Substitutions in a minibinder against a Pseudonocardia anti-sigma factor antagonist

The target was an anti-sigma factor antagonist from Pseudonocardia: MKPAGDELRPDGCEPTAGYPRQEQLIDVRRIDRPDAVVVAVSGAVDILTAPRLRAAVAVALERPDGRPVLVDLTDVKFFGSPGLNVLAESAEQASAKPGFQPLRVVVDSNRPVLRPIELTGYDAILALYHDIEDAVSGKSFN

The starting design was a 92-residue minibinder: SIKIIRKLILKTIKENIKEVIEMDADELRELFEEAVKEELEEEGLELEVGRVENYVPIQLISKKGVIGLAPVILEPEKNSFNIIFLDDEEEQ

Predicted structure:
């Protein structure tokens, strides 16, 4: 008989058996460049993982040190509606800040991300870039 | 309907479980699209399928929004799968 009550603690909870752990599904890193703060993402962005993306972008937007904030989605394998919501919310947060710098989204031609963005019309409200260099120089492709 | 699309995808996985376990995201998307082609056309939907290890997230996309389906967790050791229940799917 397996004990039911001891596998998880409230703080630093481990995933339950049968659920993949978040770090197996997504990687989110902050990369500080002289010319940008990059939030680099790989893996799947969906209902289980979007909170990690939201938190990382929020931190980047609070402390950009005069630099644009770039969200690099070129290595993302799946991009669900929670990810779209994070991008839209983050873009609004960036536009509301004194000294206005729009959020910049690096997606290249990464179909798992670009296709949902295009089909829902989010490409009309997000600044999209092929690579980090274009994003730093403000050369959007939409 | 969305319920029919979900049912057909799960049936397709069950009937083809050994092949599905070996497929990448593009192969899975093609398999599922063929199974639900008529339903996608009738509803004006596109299907997106990902894969990270044994985690297979699935969604339907329209100009009105994105509908997440229950993600599938493949269990290669058992030649089976489970689904993760997501509240938002039941309201679509």
């Amino acid at each position: 008989m397996k004990p039911a009550g001891d596998e998880l603690r409230p703080d630093g909870c481990e995933p339950t058996a049968g659920y993949p752990r978040q770090e197996q599904l997504i990687d989110v890193r902050r990369i500080d460049r002289p010319d940008a703060v990059v939030v680099a993402v790989s893996g799947a962005v969906d209902i289980l993982t979007a909170p990690r993306l939201r938190a990382a972008v929020a931190v980047a937007l609070e402390r950009p040190d005069g630099r644009p904030v770039l969200v690099d989605l070129t290595d993302v394998k799946f991009f669900g509606s929670p990810g779209l919501n994070v991008l839209a919310e983050s873009a609004e947060q960036a536009s509301a800040k004194p000294g206005f710098q729009p959020l910049r989204v690096v997606v290249d031609s990464n179909r798992p991300v670009l296709r949902p963005i295009e089909l829902t019309g989010y490409d009309a409200i997000l600044a999209l870039y092929h690579d980090i260099e274009d994003a730093v120089s403000g050369k959007s492709f939409n | 309907s969305i319920k029919i699309i979900r049912k057909l995808i799960l049936k397709t996985i069950k009937e083809n479980i050994k092949e599905v376990i070996e497929m990448d995201a593009d192969e899975l998307r093609e398999l599922f699209e063929e199974a639900v082609k008529e339903e996608l056309e009738e509803e004006g939907l596109e299907l997106e399928v990902g894969r990270v290890e044994n985690y297979v997230p699935i969604q339907l996309i329209s100009k009105k929004g994105v509908i997440g389906l229950a993600p599938v967790i493949l269990e290669p050791e058992k030649n089976s799968f489970n689904i993760i229940f997501l509240d938002d799917e039941e309201e679509q």

The site ran from the target's Tyr19, Pro20 and Leu25, across its loops at Gly43 to Leu48 and Lys77 to Gly80, to a helical region bearing Ser81, Arg111, Arg115 and Leu119. The binder faced it mainly with strands. All structures and binding effects here were computed, and none was measured. Each step made one or two substitutions in the parent sequence, meaning the best design up to that point.

Step 1 was G50I/P71Q. The binder's Gly50 grazed the target's Lys77 and Phe78, while its loop residue Pro71 had no stable contact. Computed binding went down sharply, and the variant could not be placed reliably on the target. Glycine and proline both shape the backbone, so either loss may have disturbed the fold.

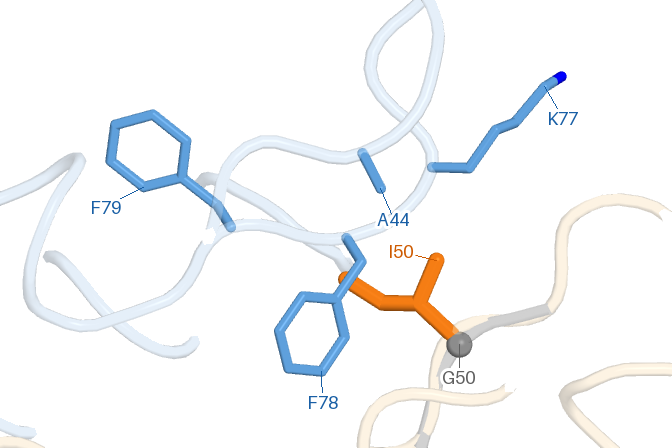
G50I overlaid on the parent's pose near target Lys77 and Phe78, with the old residue gray, the new one orange and the target's residues blue. These views use one predicted model apiece and draw its polar contacts as dashes; only those that persist from model to model count as bonds in the text.

In step 2, V66I/F85L changed a strand valine resting on the target's Ser81 and a loop phenylalanine with no regular partner. Predicted affinity increased, and this became the parent sequence. Ile66 reached the target's Leu84 and Thr120 as well as Ser81, Leu85 stayed free, and binder Glu48 gained a salt bridge to target Arg115. The extra carbon of isoleucine plausibly filled space, though neither substitution was tested alone.

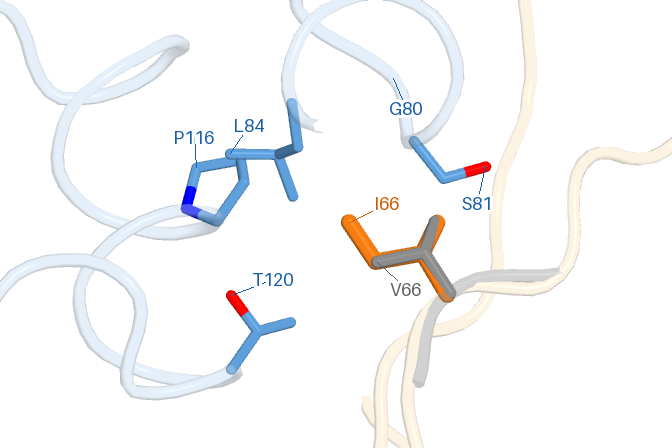
V66I near target Ser81, Leu84 and Thr120, with the old binder overlaid on the new pose.

Step 3, I83H, replaced a strand residue that had no lasting contact with the target. It was predicted to be harmful. Histidine formed none either, so the contacts offered no explanation, though the binder's own packing may have suffered.

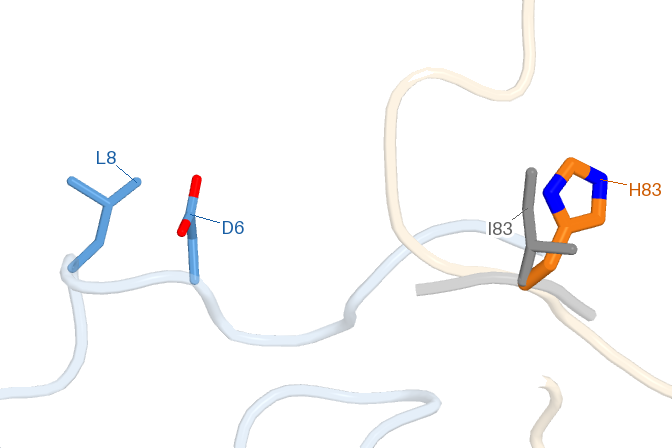
I83H with target Asp6 and Leu8.

Step 4 tried Y55F/F81Y. The binder's Tyr55, on its second strand, lay against the target's Leu25, Ala44, Asp46 and Leu48 and hydrogen-bonded to Asp46; binder Phe81 had no steady partner. The variant was predicted to bind more weakly. The binder shifted, Phe55 lost Asp46, and Tyr81 brushed target Leu8. The missing hydroxyl at position 55 was a likely cause.

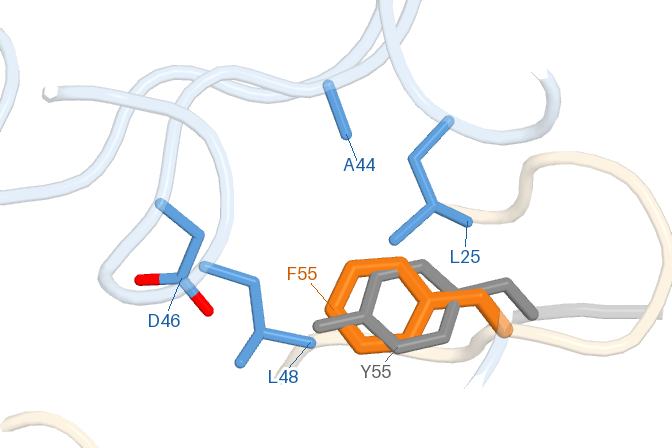
Y55F among target Leu25, Ala44, Asp46 and Leu48.

Step 5, Y55F/E75L, paired the same tyrosine substitution with one at a strand glutamate outside the interface. Predicted affinity decreased. Phe55 kept the ring's packing but lacked the hydrogen bond, and Leu75 skimmed target Ala17 and Gly18. Seeing this with two different companions suggested that the bond to target Asp46 mattered.

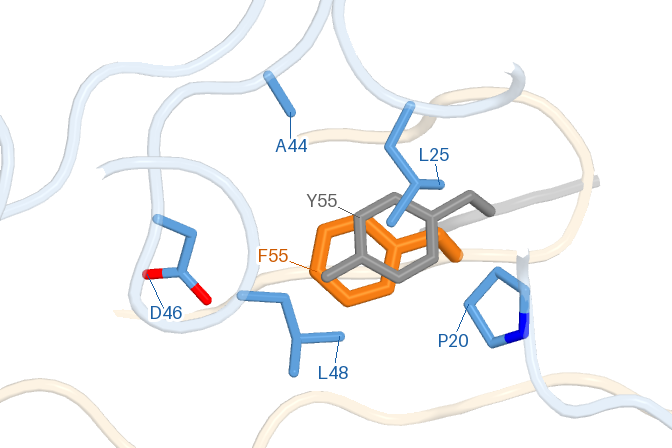
Y55F with target Pro20, Leu25, Asp46 and Leu48.

V52Q/I84K, in step 6, replaced a strand valine touching target Gly43 and a loop isoleucine touching target Leu48. Computed binding fell steeply. In an altered pose, Gln52 met target Leu25, Lys84 found no partner, and the bridge from binder Glu48 to target Arg115 disappeared. Polar side chains probably suited one or both of these nonpolar contacts poorly.

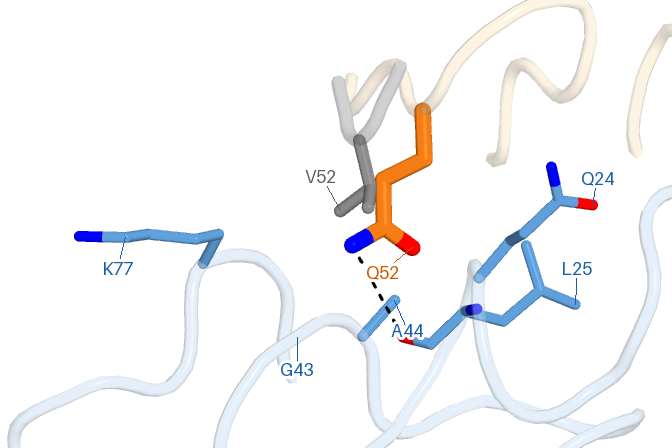
V52Q near target Leu25, Gly43 and Ala44.

Step 7 introduced I73V/E91D. The binder's Ile73 sat against target Pro20, while Glu91, in its tail, had no steady contact. The variant was predicted to bind more tightly and became the parent sequence. Val73 still met Pro20, Asp91 remained free, and binder Val52 gained target Ala44. The smaller valine may have let the strands settle, but the two effects could not be separated.

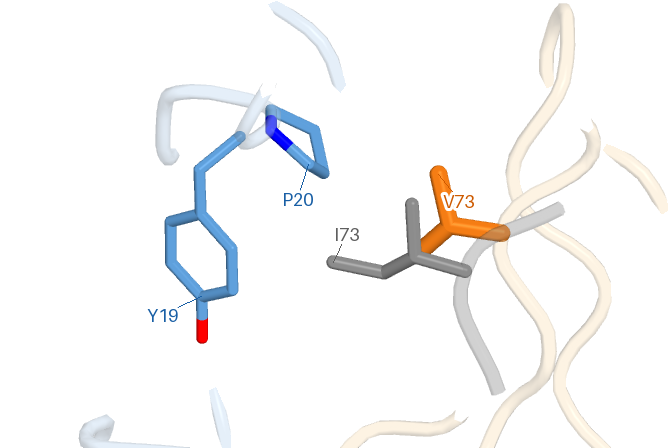
I73V beside target Tyr19 and Pro20.

Step 8 was I84R/E89L. In this parent, binder Ile84 leaned on target Tyr19, and binder Glu89 was unengaged. Computed binding went down. Arg84 only grazed Tyr19, Leu89 found no partner, and the binder moved, losing packing on target Lys77 and Ser81. A long, charged side chain may have fitted the aromatic ring less well than isoleucine.

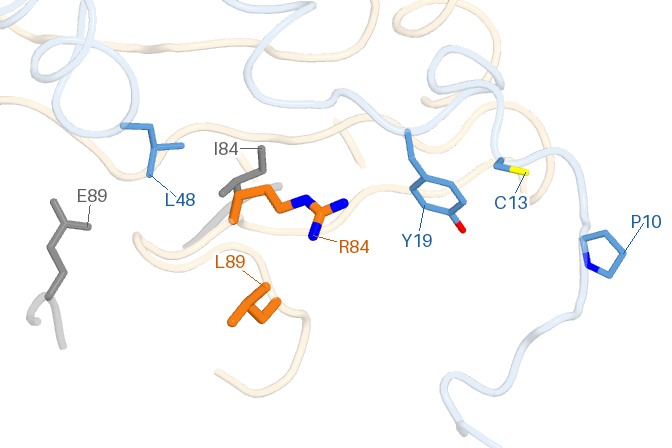
I84R/E89L with target Pro10, Cys13, Tyr19 and Leu48.

Step 9, I83Y, returned to the strand isoleucine with no regular target partner. It was predicted to be harmless, with no clear gain, and was not kept. Tyrosine also made no stable contact. Its larger, more hydrophobic ring perhaps supported the binder's fold better than histidine had.

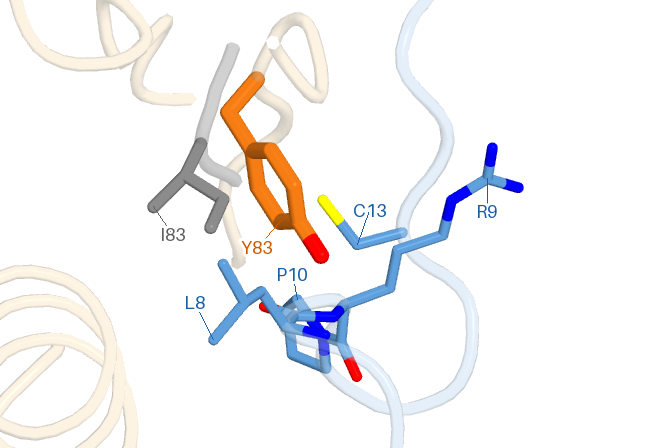
I83Y with target Leu8, Arg9, Pro10 and Cys13.

In step 10, E46R/I84K changed the strand glutamate bridged to target Arg115 and the isoleucine on target Tyr19. The pair was predicted to be harmful. The pose changed, Arg46 put a positive charge beside Arg115, and Lys84 hardly reached Tyr19. Repulsion, lost packing or both could have been responsible.

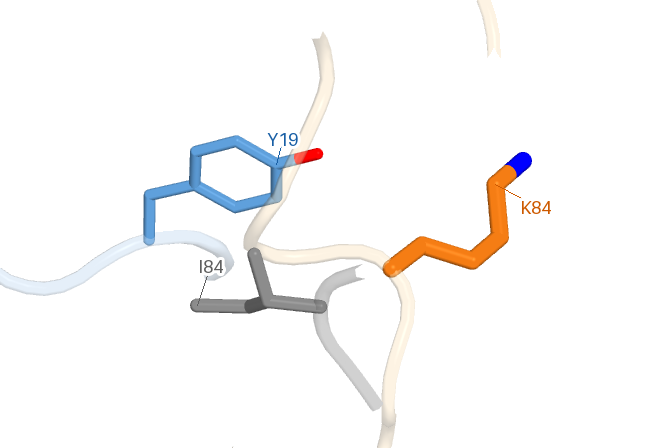
I84K beside target Tyr19, with the old binder overlaid on the new pose.

Step 11 made the single substitution L86N, at a loop leucine that touched target Ile47. Predicted affinity decreased. Asn86 held no contact, and the binder moved, bringing its Arg29 against target Arg111. A small polar amide probably could not replace the hydrophobic contact between leucine and isoleucine.

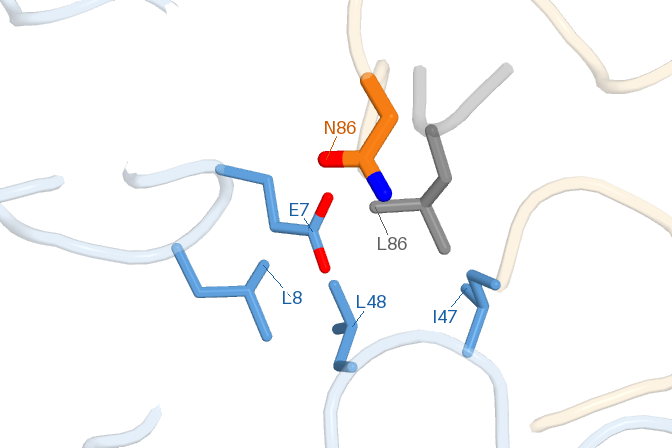
L86N near target Ile47 and Leu48.

Step 12, Q92H, altered the binder's C-terminal residue, which had no settled contact. Computed binding was essentially unchanged, and the parent sequence stayed. His92 was just as unengaged, which likely explained the indifference, although binder Ile84 picked up target Pro20.

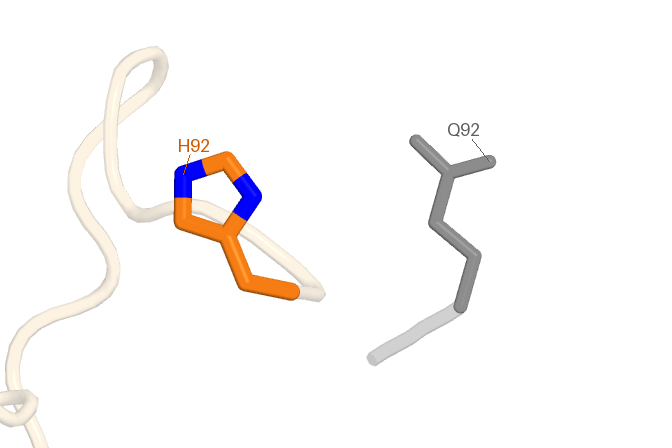
Q92H, with the old binder overlaid on the new pose and no target residue near enough to draw.

Step 13 combined E48N/Y55S. Binder Glu48 now only brushed target Phe78 and Arg115, whereas Tyr55 nestled among target Pro20, Leu25, Ala44 and Leu48 and bonded to Asp46. The variant was predicted to bind far more weakly. In a shifted pose, Asn48 lay on Phe78, but Ser55 kept just a faint touch on Leu25. Serine has a hydroxyl too, but was presumably too short to reach Asp46 or fill the ring's space.

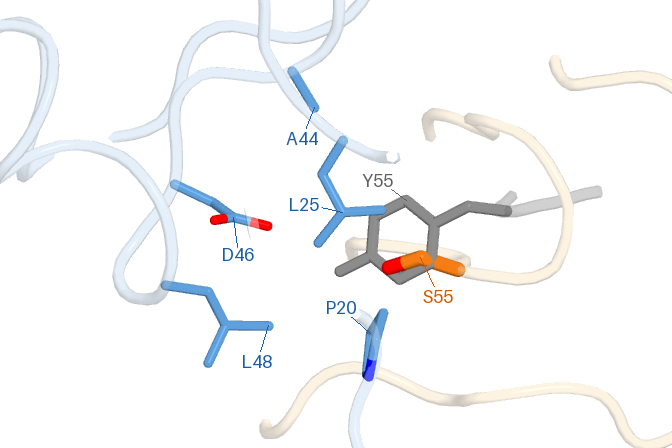
Y55S among target Pro20, Leu25, Asp46 and Leu48.

Step 14 was D87L, at a loop aspartate without a target partner. Predicted affinity held about level, and the substitution was not carried forward. Leu87 found no partner either. The repositioned binder gained some contacts, such as target Leu119, and lost others, such as target Lys77, and these may have cancelled.

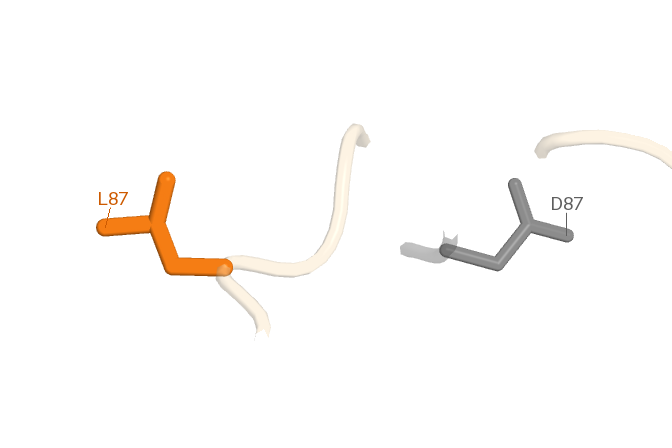
D87L, with the old binder overlaid on the new pose and no target residue in range.

E46Y/R51D, in step 15, replaced the glutamate paired with target Arg115 and an arginine that skimmed target Lys77. Computed binding stayed about the same, so the parent sequence was retained. Tyr46 lay against target Arg115 and Leu119, while Asp51 had no stable contact. Aromatic packing may have made up for the lost salt bridge.

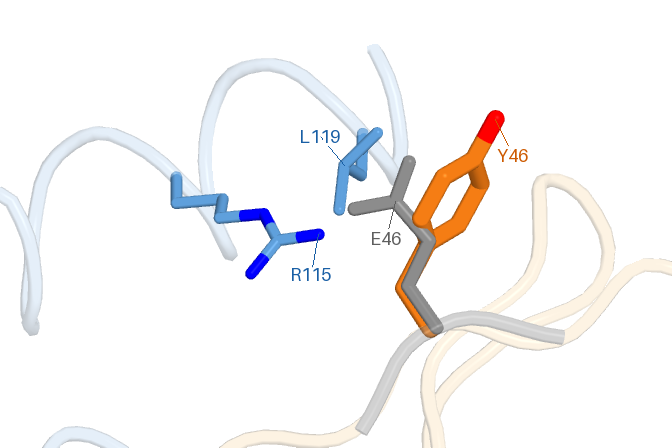
E46Y beside target Arg115 and Leu119.

Step 16, Y55A/D87W, changed the tyrosine bonded to target Asp46 and the unengaged loop aspartate. Predicted affinity decreased greatly. The binder shifted, Ala55 scarcely reached target Pro20 and Leu25, and Trp87 made no lasting contact. Since position 87 had accepted leucine, losing both the tyrosine's ring and its hydroxyl was the likelier cause.

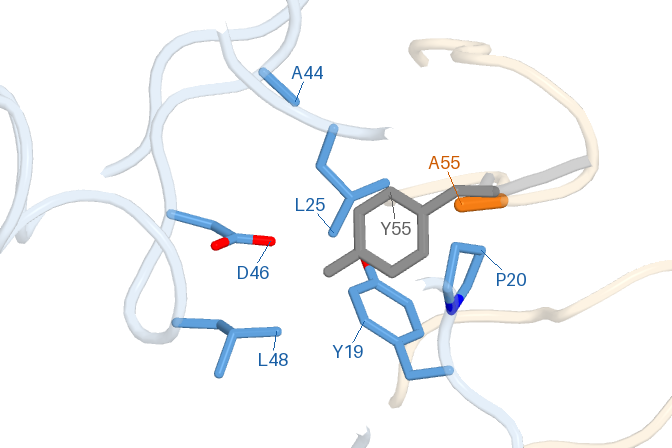
Y55A with target Pro20, Leu25, Asp46 and Leu48.

Step 17 applied N82D/I83D to neighboring strand residues, neither in steady contact with the target. It was predicted to be very harmful. Neither aspartate engaged the target, but the pose moved and binder Val52 lost target Ala44 and Lys77. The effect was probably indirect, with adjacent negative charges unsettling a strand that preferred a bulky, largely nonpolar residue at position 83.

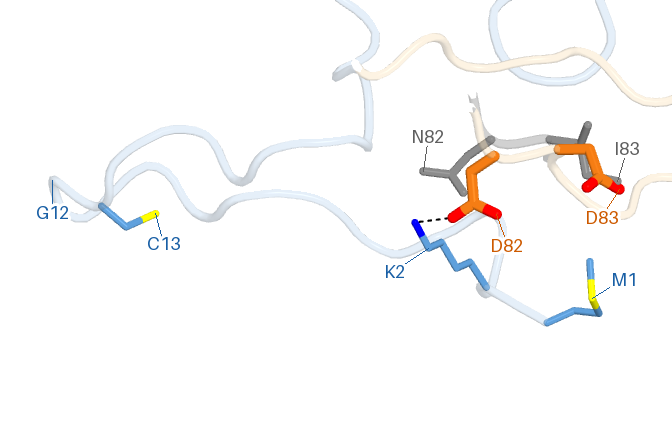
N82D/I83D with target Met1, Lys2, Gly12 and Cys13.

Step 18, P57K, replaced a proline on the binder's second strand that rested on target Phe78. Computed binding went up, and the variant became the parent sequence. Lys57 kept Phe78 and added a salt bridge to target Asp46. As the pose adjusted, binder Arg29, Glu46 and Glu48 gained packing on target Arg111, Leu119 and Arg115, respectively. Lysine seemed to suit both neighbors, offering a hydrocarbon stem to the ring and a positive tip to the acid.

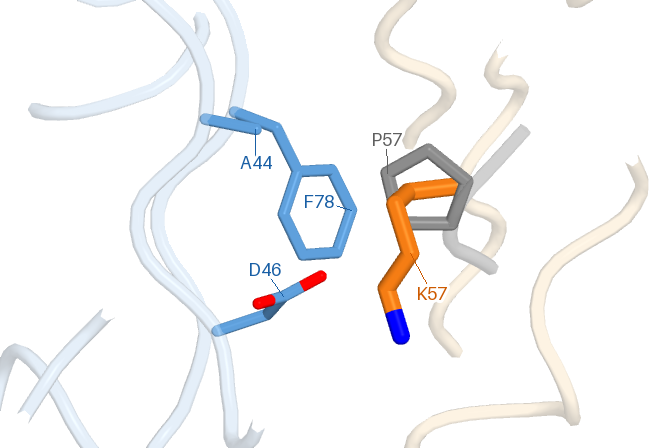
P57K with target Ala44, Asp46 and Phe78.

Step 19 tried L10K/D87P, at a helix position and a loop position that both lacked regular target contacts. The pair was predicted to be harmless but no real help, and was not kept. Neither new residue engaged the target. A shift brought binder Glu89 against target Ile47 but also near the like-charged Asp46, possibly an even trade.

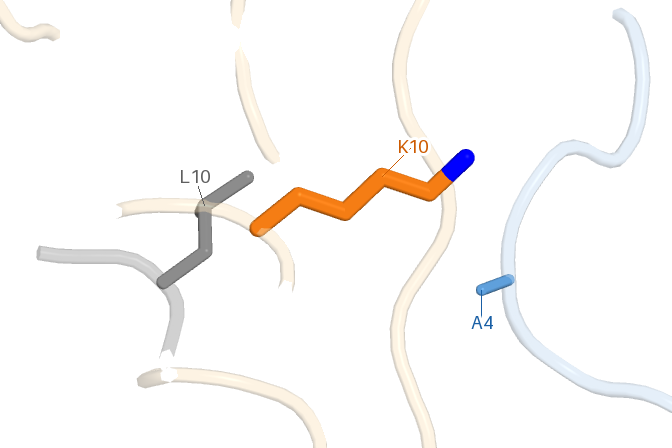
L10K with target Ala4.

The best design overall came from step 18 and carried V66I/F85L, I73V/E91D and P57K. It had a confidently modelled interface and was predicted to bind far more tightly than the starting design.

Its sequence was: SIKIIRKLILKTIKENIKEVIEMDADELRELFEEAVKEELEEEGLELEVGRVENYVKIQLISKKGIIGLAPVVLEPEKNSFNIILLDDEEDQ

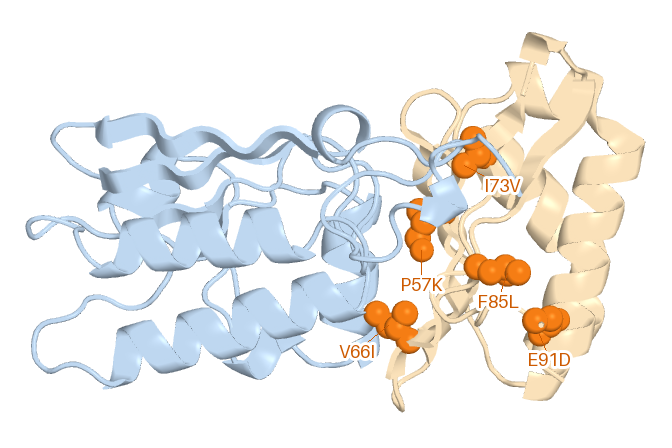
The final complex, with the target pale blue, the binder pale orange and the side chains that differ from the start as orange spheres.

Taken together, the predictions favored a binder that addressed the target's Asp46 with both a tyrosine at position 55 and a lysine at 57. The tyrosine supplied a hydrogen bond and a ring against target Pro20 and Leu25, and every variant lacking it lost predicted affinity, though each carried a second substitution. The lysine supplied a salt bridge while covering target Phe78, and gave the only predicted gain traceable to a single substitution.

Around that center, the models favored nonpolar binder residues: Val52 on target Gly43, Ala44 and Lys77, Ile66 on target Ser81 and Thr120, Ile84 on target Tyr19, and leucine over asparagine at binder position 86. The binder's Glu46 and Glu48 complemented the target's Arg111 and Arg115 patch, with tyrosine apparently tolerated at 46. Binder Gln59 bonded to the backbone of target Phe79, and binder Ile61 covered target Pro116 and Leu119, but neither was varied.

The predictions argued against shrinking the binder's Tyr55, placing positive charge at its positions 46 or 84, putting glutamine at 52 or histidine or aspartate at 83, and replacing Gly50 and Pro71 together, although much of that evidence came from paired substitutions. Changes at binder positions 87 and 92 made little difference to computed binding.